# Substitutions at a Helical Interface: A Minibinder Against a Panacea Domain Protein

The target is the antitoxin SocA-like Panacea domain-containing protein from *Fusobacterium necrophorum*.

Target sequence: MNKHKKLFKICSMIQTLMPDTENIVKSKSLYIIQAYHLLLYDIPAFEETIEAWMYGPSVEKAVLFFKFPEMYDYSDLSEELKNIITNVCDSLKNIPPHVLVWYMMNLETYKKHWISNKKYKYDAVNYVIPIEEIKKYHKKIYEETGSYFPPLKRMKGD

Starting binder sequence: NKKELRRELIILIDIAEIIFFLAKARKDGRPELTEELYEYAKKNKGNDDLYEELFELFQDPDVKDDEEFLEAAEELMEELDEKFIDAFEELME

A model of the two together, with the target as the first chain:
């Protein structure tokens, strides 16, 4: 039994919906999917941790999945989760990759946990972004703006 | 040319992720991941000089242990970081 089976079903659905989209866009969609699922249903869509990597929040096994895809049947995912995945993919499938990377690197959840160690910055110590912080941050954005995710213009700083 | 800059950015990100995986694989004792990434680098080495550099890191006889690998990977990542910043800033204009 593969312990990452649910994650790989999610990734398979993303790959099916965005077959011509760059891998970086597909892998970054997982943060957005997790955030929506946490905020709407109070439970994670997937159990794997999200980590702050050099170019944004990342799920290790998903990054690897999109480099070496092995497709799973995702028909048994909940309709709620499938709806989230579909809506996120529809929003992202044509985004320029550099725009999405810039956006993701400016999320406060990412910035708090990205540790720029000039000599050993690829040491994975303390890169985990806790799901409770993801939930808290995006709930705050919703209370302030009416949207779960900040607009691009707001993220340019002041 | 914005199309070429976007391609360069995508390649830089791909290489950075591979190096990060290699560092994790060596630190965590996951040799199967290293073998998969070696074949990935080999398949792509003709596509860009950065994939060639990655392939050469795998074959460097002066890299004898995990700490030497991480130090060599850091040097490559500094080059990638410089190229990333340049490409990214031009694309965001």
């Amino acid at each position: 039994m593969n312990k990452h089976k649910k994650l790989f079903k999610i990734c398979s659905m993303i790959q099916t919906l965005m077959p011509d989209t760059e891998n970086i866009v597909k892998s970054k969609s997982l943060y957005i999917i997790q955030a929506y699922h946490l905020l709407l249903y109070d439970i994670p869509a997937f159990e794997e941790t999200i980590e702050a990597w050099m170019y944004g929040p990342s799920v290790e096994k998903a990054v690897l999945f999109f480099k070496f895809p092995e497709m799973y049947d995702y028909s048994d995912l909940s309709e709620e989760l499938k709806n989230i995945i579909t809506n996120v993919c529809d929003s992202l499938k044509n985004i320029p990759p550099h725009v999405l990377v810039w956006y993701m690197m400016n999320l406060e959840t990412y910035k708090k946990h990205w540790i720029s160690n000039k000599k050993y910055k690829y040491d994975a110590v303390n890169y985990v972004i806790p799901i409770e912080e993801i939930k808290k941050y995006h709930k705050k954005i919703y209370e302030e703006t009416g949207s779960y995710f900040p607009p691009l213009k707001r993220m340019k700083g002041d | 040319n914005k199309k070429e800059l976007r391609r360069e950015l995508i390649i830089l990100i791909d290489i950075a992720e591979i190096i990060f995986f290699l560092a994790k694989a060596r630190k965590d004792g996951r040799p199967e991941l290293t073998e998969e990434l070696y074949e990935y680098a080999k398949k792509n080495k003709g596509n860009d000089d950065l994939y060639e550099e990655l392939f050469e890191l795998f074959q460097d006889p002066d890299v004898k242990d995990d700490e030497e690998f991480l130090e060599a990977a850091e040097e490559l990542m500094e080059e990638l970081d410089e190229k990333f910043i340049d490409a990214f800033e031009e694309l965001m204009e």

Every structure and binding outcome described here was computed from modeled complexes of the two proteins; none was measured.

## A16->Y + I18->S + A23->I + E74->K

When A16->Y + I18->S + A23->I + E74->K was introduced into the starting design, predicted binding to the target improved. Three of the positions lie on the binder's helix 1, and residue 74 on helix 4. A16 had touched only target Y55; Y16 covered M54 as well. S18 formed a hydrogen bond to target K67, I23 packed against A124, and K74 lay against Y122, where E74 had made little contact. The salt bridge from binder E17 to K67 was lost. The broader contact probably outweighed that loss, though no single substitution can be credited. All four were carried forward.

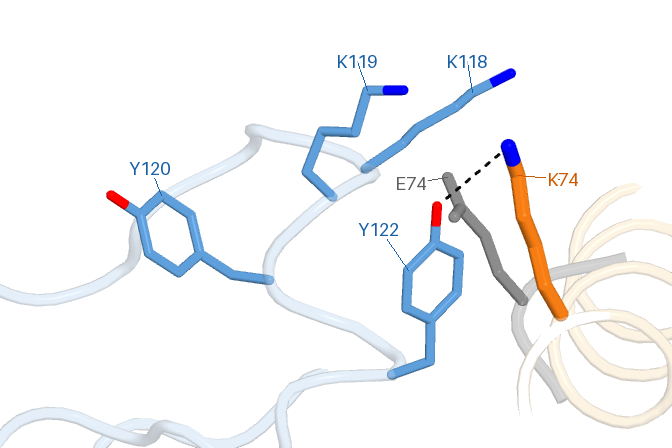
E74->K on the binder, with the old side chain in gray, the new one in orange and target residues K118, K119, Y120 and Y122 in blue. The close-ups each come from a single predicted structure, whose polar contacts are dashed; the text follows the consensus of the predictions, so the two can differ.

## F20->L + F21->V + R30->I + L91->V

By the model's reckoning, the F20->L + F21->V + R30->I + L91->V variant was a far weaker binder than the best design so far. On helix 1, F21 had packed against target W53, E60, V63 and L64, but V21 kept only L64. L20 held W53 and A124 and lost N126. In the loop after helix 1, R30 had paired with E60, and I30 found no stable partner. V91, on helix 4, still met H98. Lost contact around position 21 is a likely contributor. The best design so far stood unchanged.

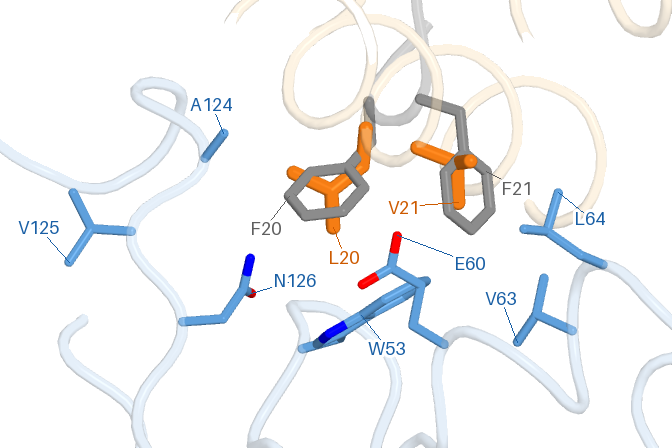
F20->L and F21->V beside target residues W53, E60, V63, L64, A124, V125 and N126.

## Y16->A + F21->S + R30->F + F88->S

Variant Y16->A + F21->S + R30->F + F88->S behaved, in the predictions, as a severely compromised binder. A16 kept Y55 but gave up M54. S21 had only slight contact where F21 had filled the space between W53, E60, V63 and L64. F30 could not replace R30's salt bridge to E60, and on helix 4, S88 lost H98 and nearly all contact with W102. Small side chains in place of three aromatic ones probably left much of the surface uncovered. None of these substitutions was kept.

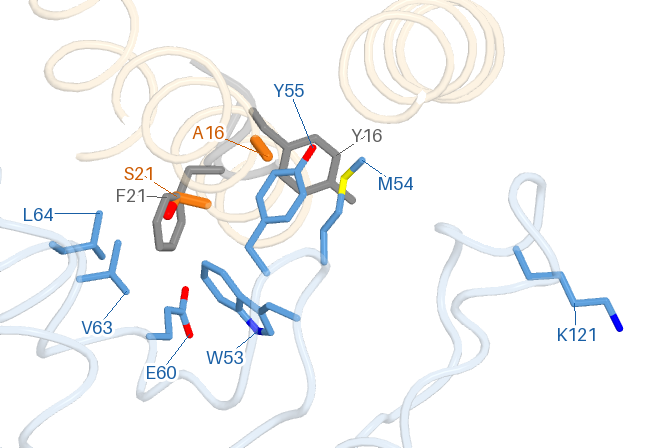
Y16->A and F21->S beside target residues W53, M54, Y55, E60, V63, L64 and K121.

## Y16->Q + E36->K + L37->D + D81->Q

The predicted binding outlook for Y16->Q + E36->K + L37->D + D81->Q was strongly negative. Q16 still packed against M54 and Y55 and added a hydrogen bond to Y55. On helix 2, K36 stayed against F68, while D37 exchanged L37's packing on F68 for a salt bridge with K67. On helix 4, Q81 kept M54 but lost D81's salt bridge with K121. The whole binder also shifted on the target. Placing a charge where a greasy side chain had met F68 may have contributed. The best design so far remained the one from the first step.

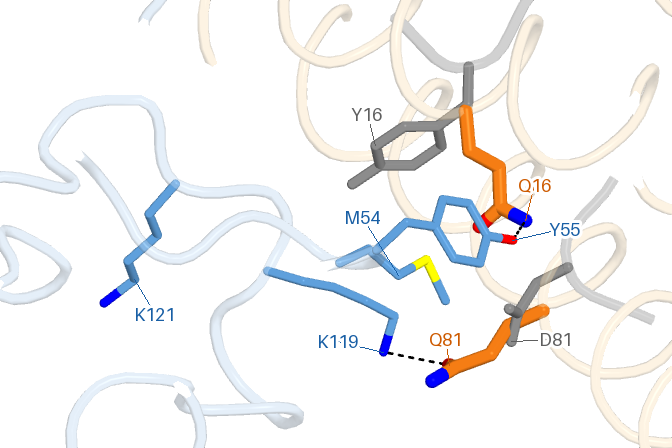
Y16->Q and D81->Q beside target residues M54, Y55, K119 and K121.

## I13->V + F84->L

It is I13->V + F84->L whose consequences for predicted binding are reported here: binding worsened, though less drastically than in the step before. V13, on helix 1, still packed against target I24 and Y55, and L84, on helix 4, still packed against Y55. Elsewhere, F20 lost N126 while F88 gained V101. These contacts do not explain the decline; slightly poorer filling by two smaller side chains is a possible reason. Both substitutions were dropped.

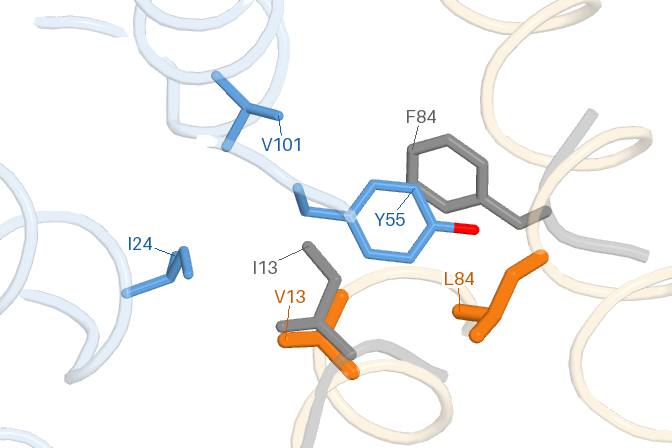
I13->V and F84->L beside target residues I24, Y55 and V101.

## I13->F + K24->R + K74->V + L91->Q

If the binder took on I13->F + K24->R + K74->V + L91->Q, its engagement with the target would likely be severely impaired. Yet F13 touched more of the target than I13 had, adding P97, H98 and V101 to I24 and Y55. R24 formed salt bridges with both E51 and E60, V74 stayed on Y122, and Q91 stayed on H98. M92 lost W102. The contacts leave the result unexplained, although the larger ring at position 13 may have fitted poorly. The best design so far was retained.

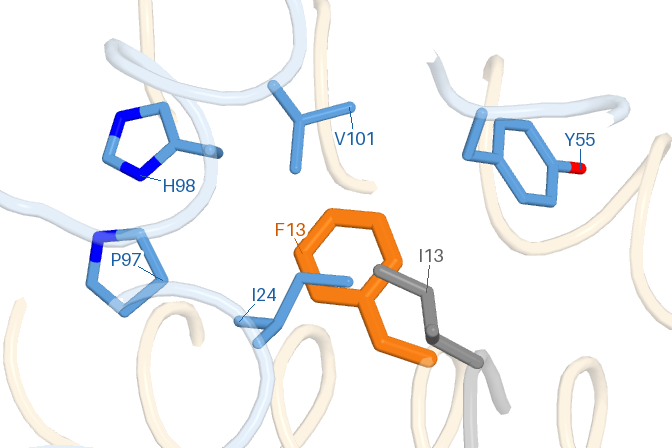
I13->F beside target residues I24, Y55, P97, H98 and V101.

## I13->N + D14->E + I23->L + M92->Q

When I13->N + D14->E + I23->L + M92->Q was introduced into the best design so far, predicted binding was greatly weakened. Beforehand, I13 packed against I24 and Y55, D14 formed a salt bridge with K67, I23 met A124, and M92, on helix 4, met H98 and W102. The model could not place the variant reliably, so no new contacts can be described. One plausible factor is the polar N13, poorly suited to a site where I13 had been buried against hydrophobic partners. The design reverted to its earlier form.

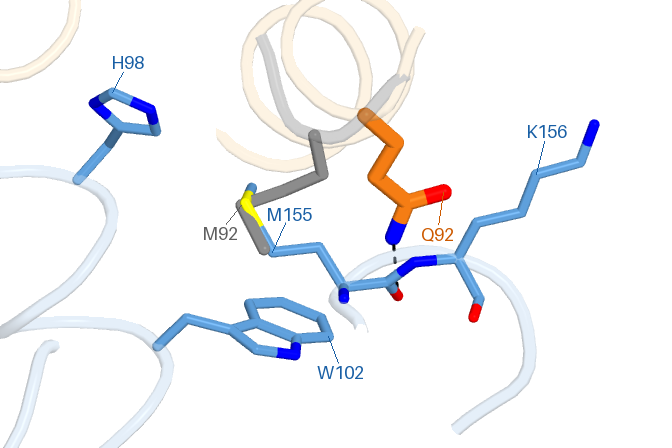
M92->Q beside target residues H98, W102, M155 and K156.

## I10->K + E17->W + K24->Y + F84->L

By the model's reckoning, the I10->K + E17->W + K24->Y + F84->L variant was a far weaker binder than the best design so far. I10 had rested on E22 and P97, E17 on W53 and V63, and F84 on Y55, while K24 had paired with E60. Again the model gave no dependable placement, and the fate of each contact is unknown. Y24 carries no positive charge to offer E60, which may be part of the reason. Nothing was carried forward.

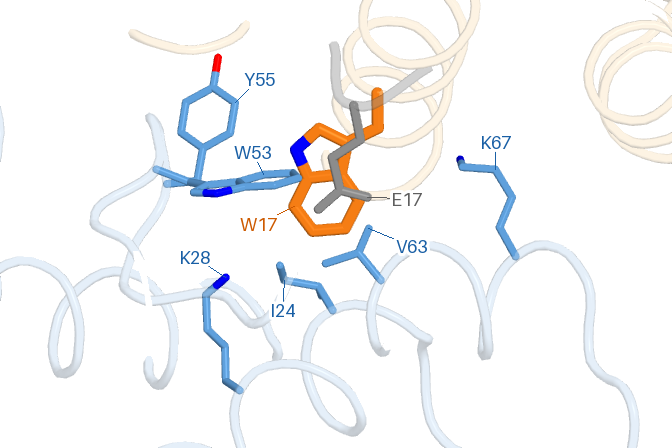
E17->W, laid onto the earlier design's pose, beside target residues I24, K28, W53, Y55, V63 and K67.

## I10->V + Y51->W

Variant I10->V + Y51->W behaved as an improved binder in the predictions. V10 kept I10's contacts with E22 and P97. Residue 51, on helix 3, had no stable contact with the target either before or after. Elsewhere, E17 regained its salt bridge with K67, and L80 packed against Y55. The substituted residues' own contacts do not account for the gain, but the restored pairing of opposite charges may have helped. Both substitutions joined the best design so far.

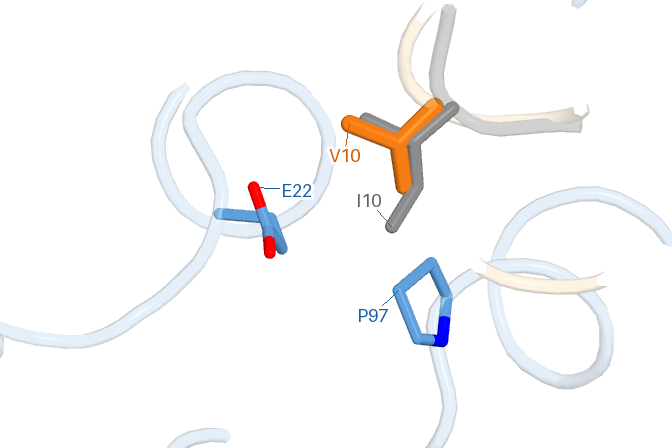
I10->V beside target residues E22 and P97.

## F21->L + K24->R + E78->K + L80->V

The predicted binding outlook for F21->L + K24->R + E78->K + L80->V was positive. L21 gave up V63 but held W53, E60 and L64 and added K67. R24 formed salt bridges with E51 and E60, where K24 had reached only E60. On helix 4, K78 stayed against Y122, and V80 had less contact with Y55 than L80. E17 and M92 gained packing on W53 and M155. The second acidic partner for position 24 is a reasonable, unproven explanation. All four substitutions were carried forward.

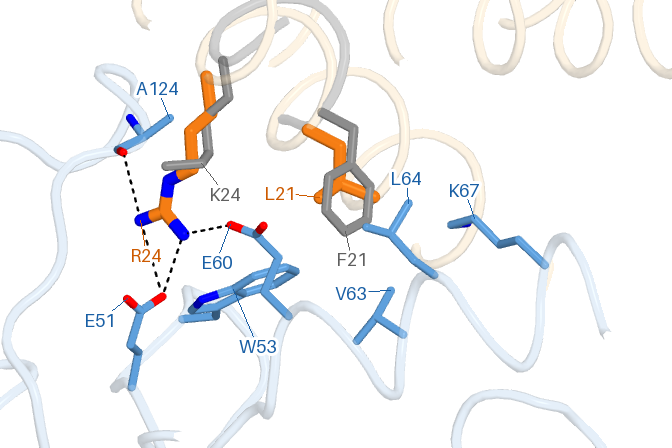
F21->L and K24->R beside target residues E51, W53, E60, V63, L64, K67 and A124.

## L9->I + D14->E + L21->P + L33->K

It is L9->I + D14->E + L21->P + L33->K whose consequences for predicted binding are reported here: binding worsened markedly. I9 still met H98, and E14 kept the salt bridge with K67. P21 retained W53 and L64 but lost E60 and K67. On helix 2, K33 moved from L64 to F68. The salt bridges from E17 to K67 and from R30 to E60 disappeared. Proline disfavors the middle of a helix, so P21 probably disturbed helix 1. The best design so far was left as it was.

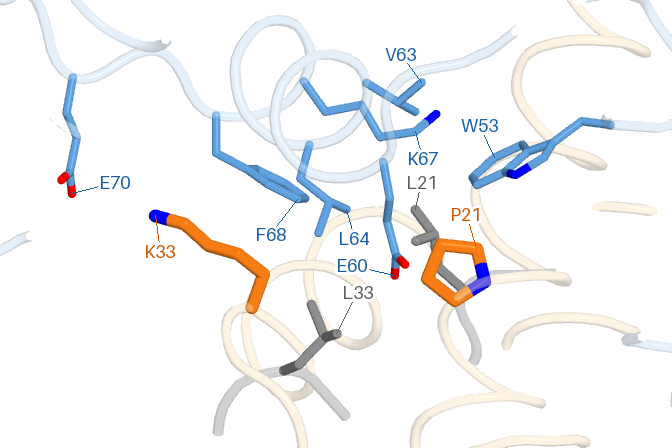
L21->P and L33->K beside target residues W53, E60, V63, L64, K67, F68 and E70.

## D14->Q + S18->D + K74->M + M92->Q

If the binder took on D14->Q + S18->D + K74->M + M92->Q, its engagement with the target would likely be impaired. Q14 lost the salt bridge with K67, while D18 formed one with the same lysine. M74 still packed against Y122 and D123 but could not maintain K74's salt bridge with D123. Q92 no longer packed against M155. A net loss of charge pairing may explain the decline. The four substitutions were set aside.

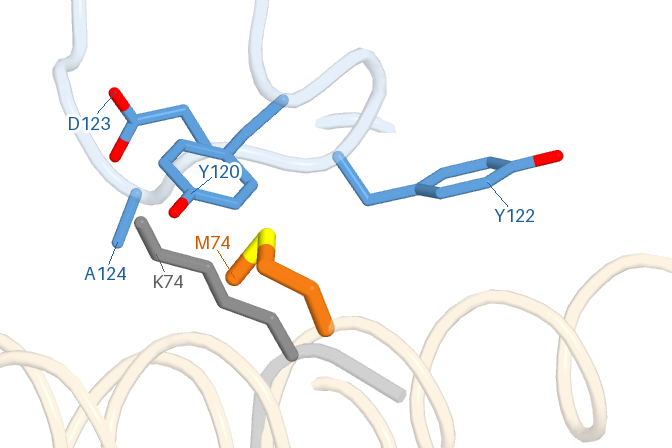
K74->M beside target residues Y120, Y122, D123 and A124.

## I23->T + L37->N + V80->A + D81->E

When I23->T + L37->N + V80->A + D81->E was introduced into the best design so far, predicted binding was greatly weakened. T23 kept A124, and A80 had as little contact with Y55 as V80. N37 made only faint contact with F68. E81 preserved the salt bridge with K121 and a hydrogen bond to Y122, but lost the one to Y55. Replacing L37 with a polar side chain beside F68 is one likely factor. The design did not change.

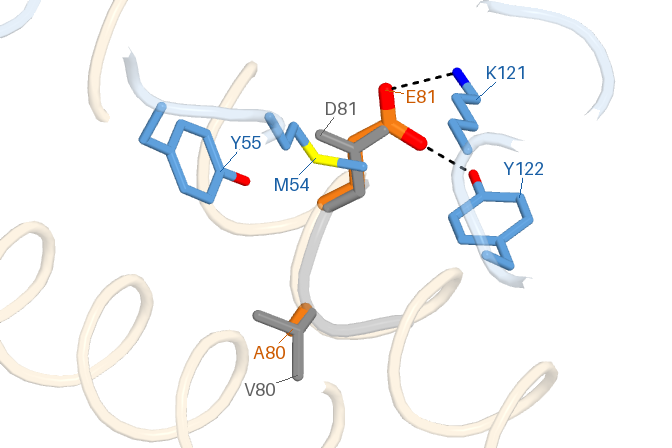
V80->A and D81->E beside target residues M54, Y55, K121 and Y122.

## L21->F + R24->K + K27->P + M92->Y

By the model's reckoning, the L21->F + R24->K + K27->P + M92->Y variant was a far weaker binder than the best design so far. F21 held every contact of L21 and added V63. K24 kept E60 but lost E51. Y92 gained W102 alongside M155. On helix 1, P27 lost the hydrogen bond from K27's side chain to the backbone of D123. A proline within the helix is again a probable source of trouble. All four substitutions were discarded.

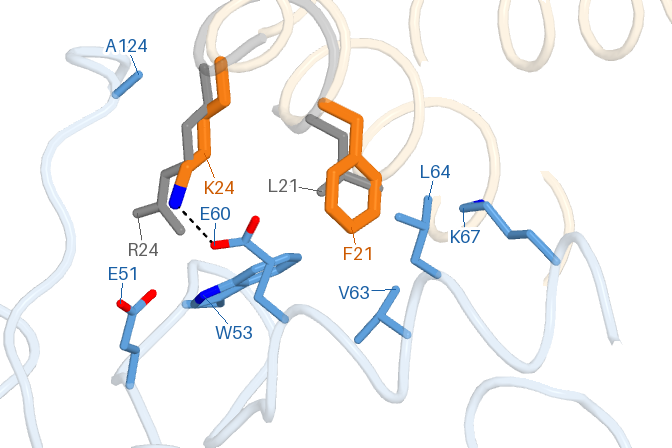
L21->F and R24->K beside target residues E51, W53, E60, V63, L64, K67 and A124.

## S18->R + L21->V + K27->Q + D81->V

Variant S18->R + L21->V + K27->Q + D81->V behaved as a severely compromised binder in the predictions. R18 lay close to K67, setting two positive charges together where S18 had made a hydrogen bond. V21 kept only L64, Q27 lost D123, and V81 retained M54 but neither the salt bridge with K121 nor the hydrogen bonds to Y55 and Y122. Less favorable charge pairing probably contributed. The best design so far was kept.

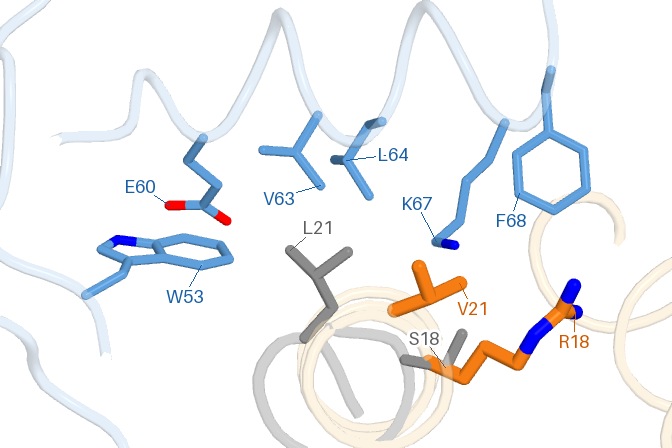
S18->R and L21->V beside target residues W53, E60, V63, L64, K67 and F68.

## K2->G + E36->Q + M77->L + F84->H

The predicted binding outlook for K2->G + E36->Q + M77->L + F84->H was negative. G2 lost K2's slight contact with K156 and G157. Q36, L77 and H84 kept their predecessors' partners: F68, Y122 and Y55. F88 gained V101 and M105, while D81 lost its hydrogen bond to Y55. The contacts offer no clear explanation, though histidine is more polar than the phenylalanine it replaced beside Y55. None of the four was adopted.

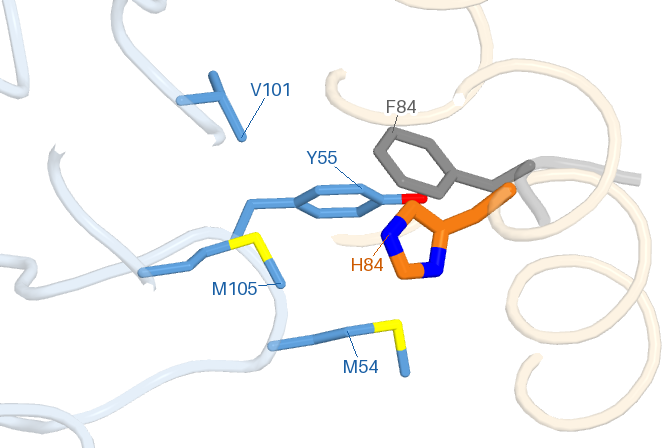
F84->H beside target residues M54, Y55, V101 and M105.

## The Overall Best Design

The overall best design was the one reached with F21->L + K24->R + E78->K + L80->V, which also carried the substitutions adopted earlier at positions 10, 16, 18, 23, 51 and 74. It was predicted to bind far better than the starting design.

Final binder sequence: NKKELRRELVILIDIYESIFLLIRARKDGRPELTEELYEYAKKNKGNDDLWEELFELFQDPDVKDDEEFLEAAKELMKEVDEKFIDAFEELME

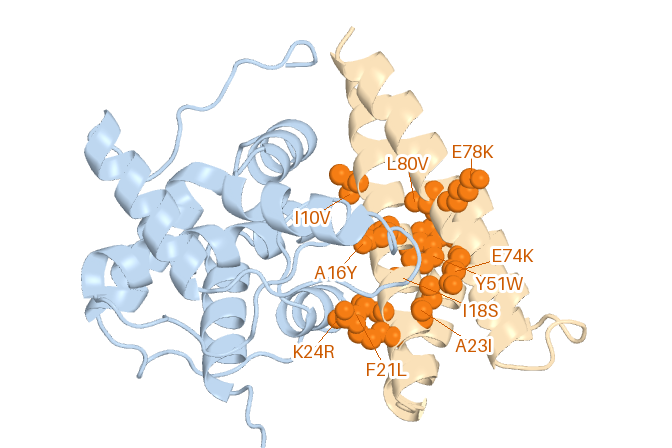
The whole final complex, with the target in pale blue, the binder in pale orange and the side chains that differ from the start as orange spheres.

## What This Target Wants from a Binder

The predictions favor a helix 1 that combines hydrophobic packing with well-placed charges. Position 13 suits isoleucine, against target I24 and Y55; valine, phenylalanine and asparagine all appeared in weaker variants. Position 16 favors tyrosine over alanine or glutamine. Position 21 needs a sizable hydrophobic side chain: leucine and phenylalanine both featured in favorable designs, while valine, serine and proline did not.

Charge matters beside these contacts. An acid at 14 and 17 suits K67, a positive side chain at 24 and 30 suits E51 or E60, and K27 and K74 suit D123. Small, polar S18 appears preferable to arginine, which crowds K67 with like charge.

On helix 2, L37 should stay hydrophobic against F68. On helix 4, D81 answers K121, while F84 and F88 offer aromatic surfaces to Y55 and to H98 and W102.

The predictions advise against proline within helix 1, polar replacements at hydrophobic contacts, and the loss of salt bridges. These lessons keep some doubt, because substitutions were always made in combination and none was isolated. Contact alone is also an imperfect guide: F13 touched more of the target, yet its variant was predicted to bind far worse.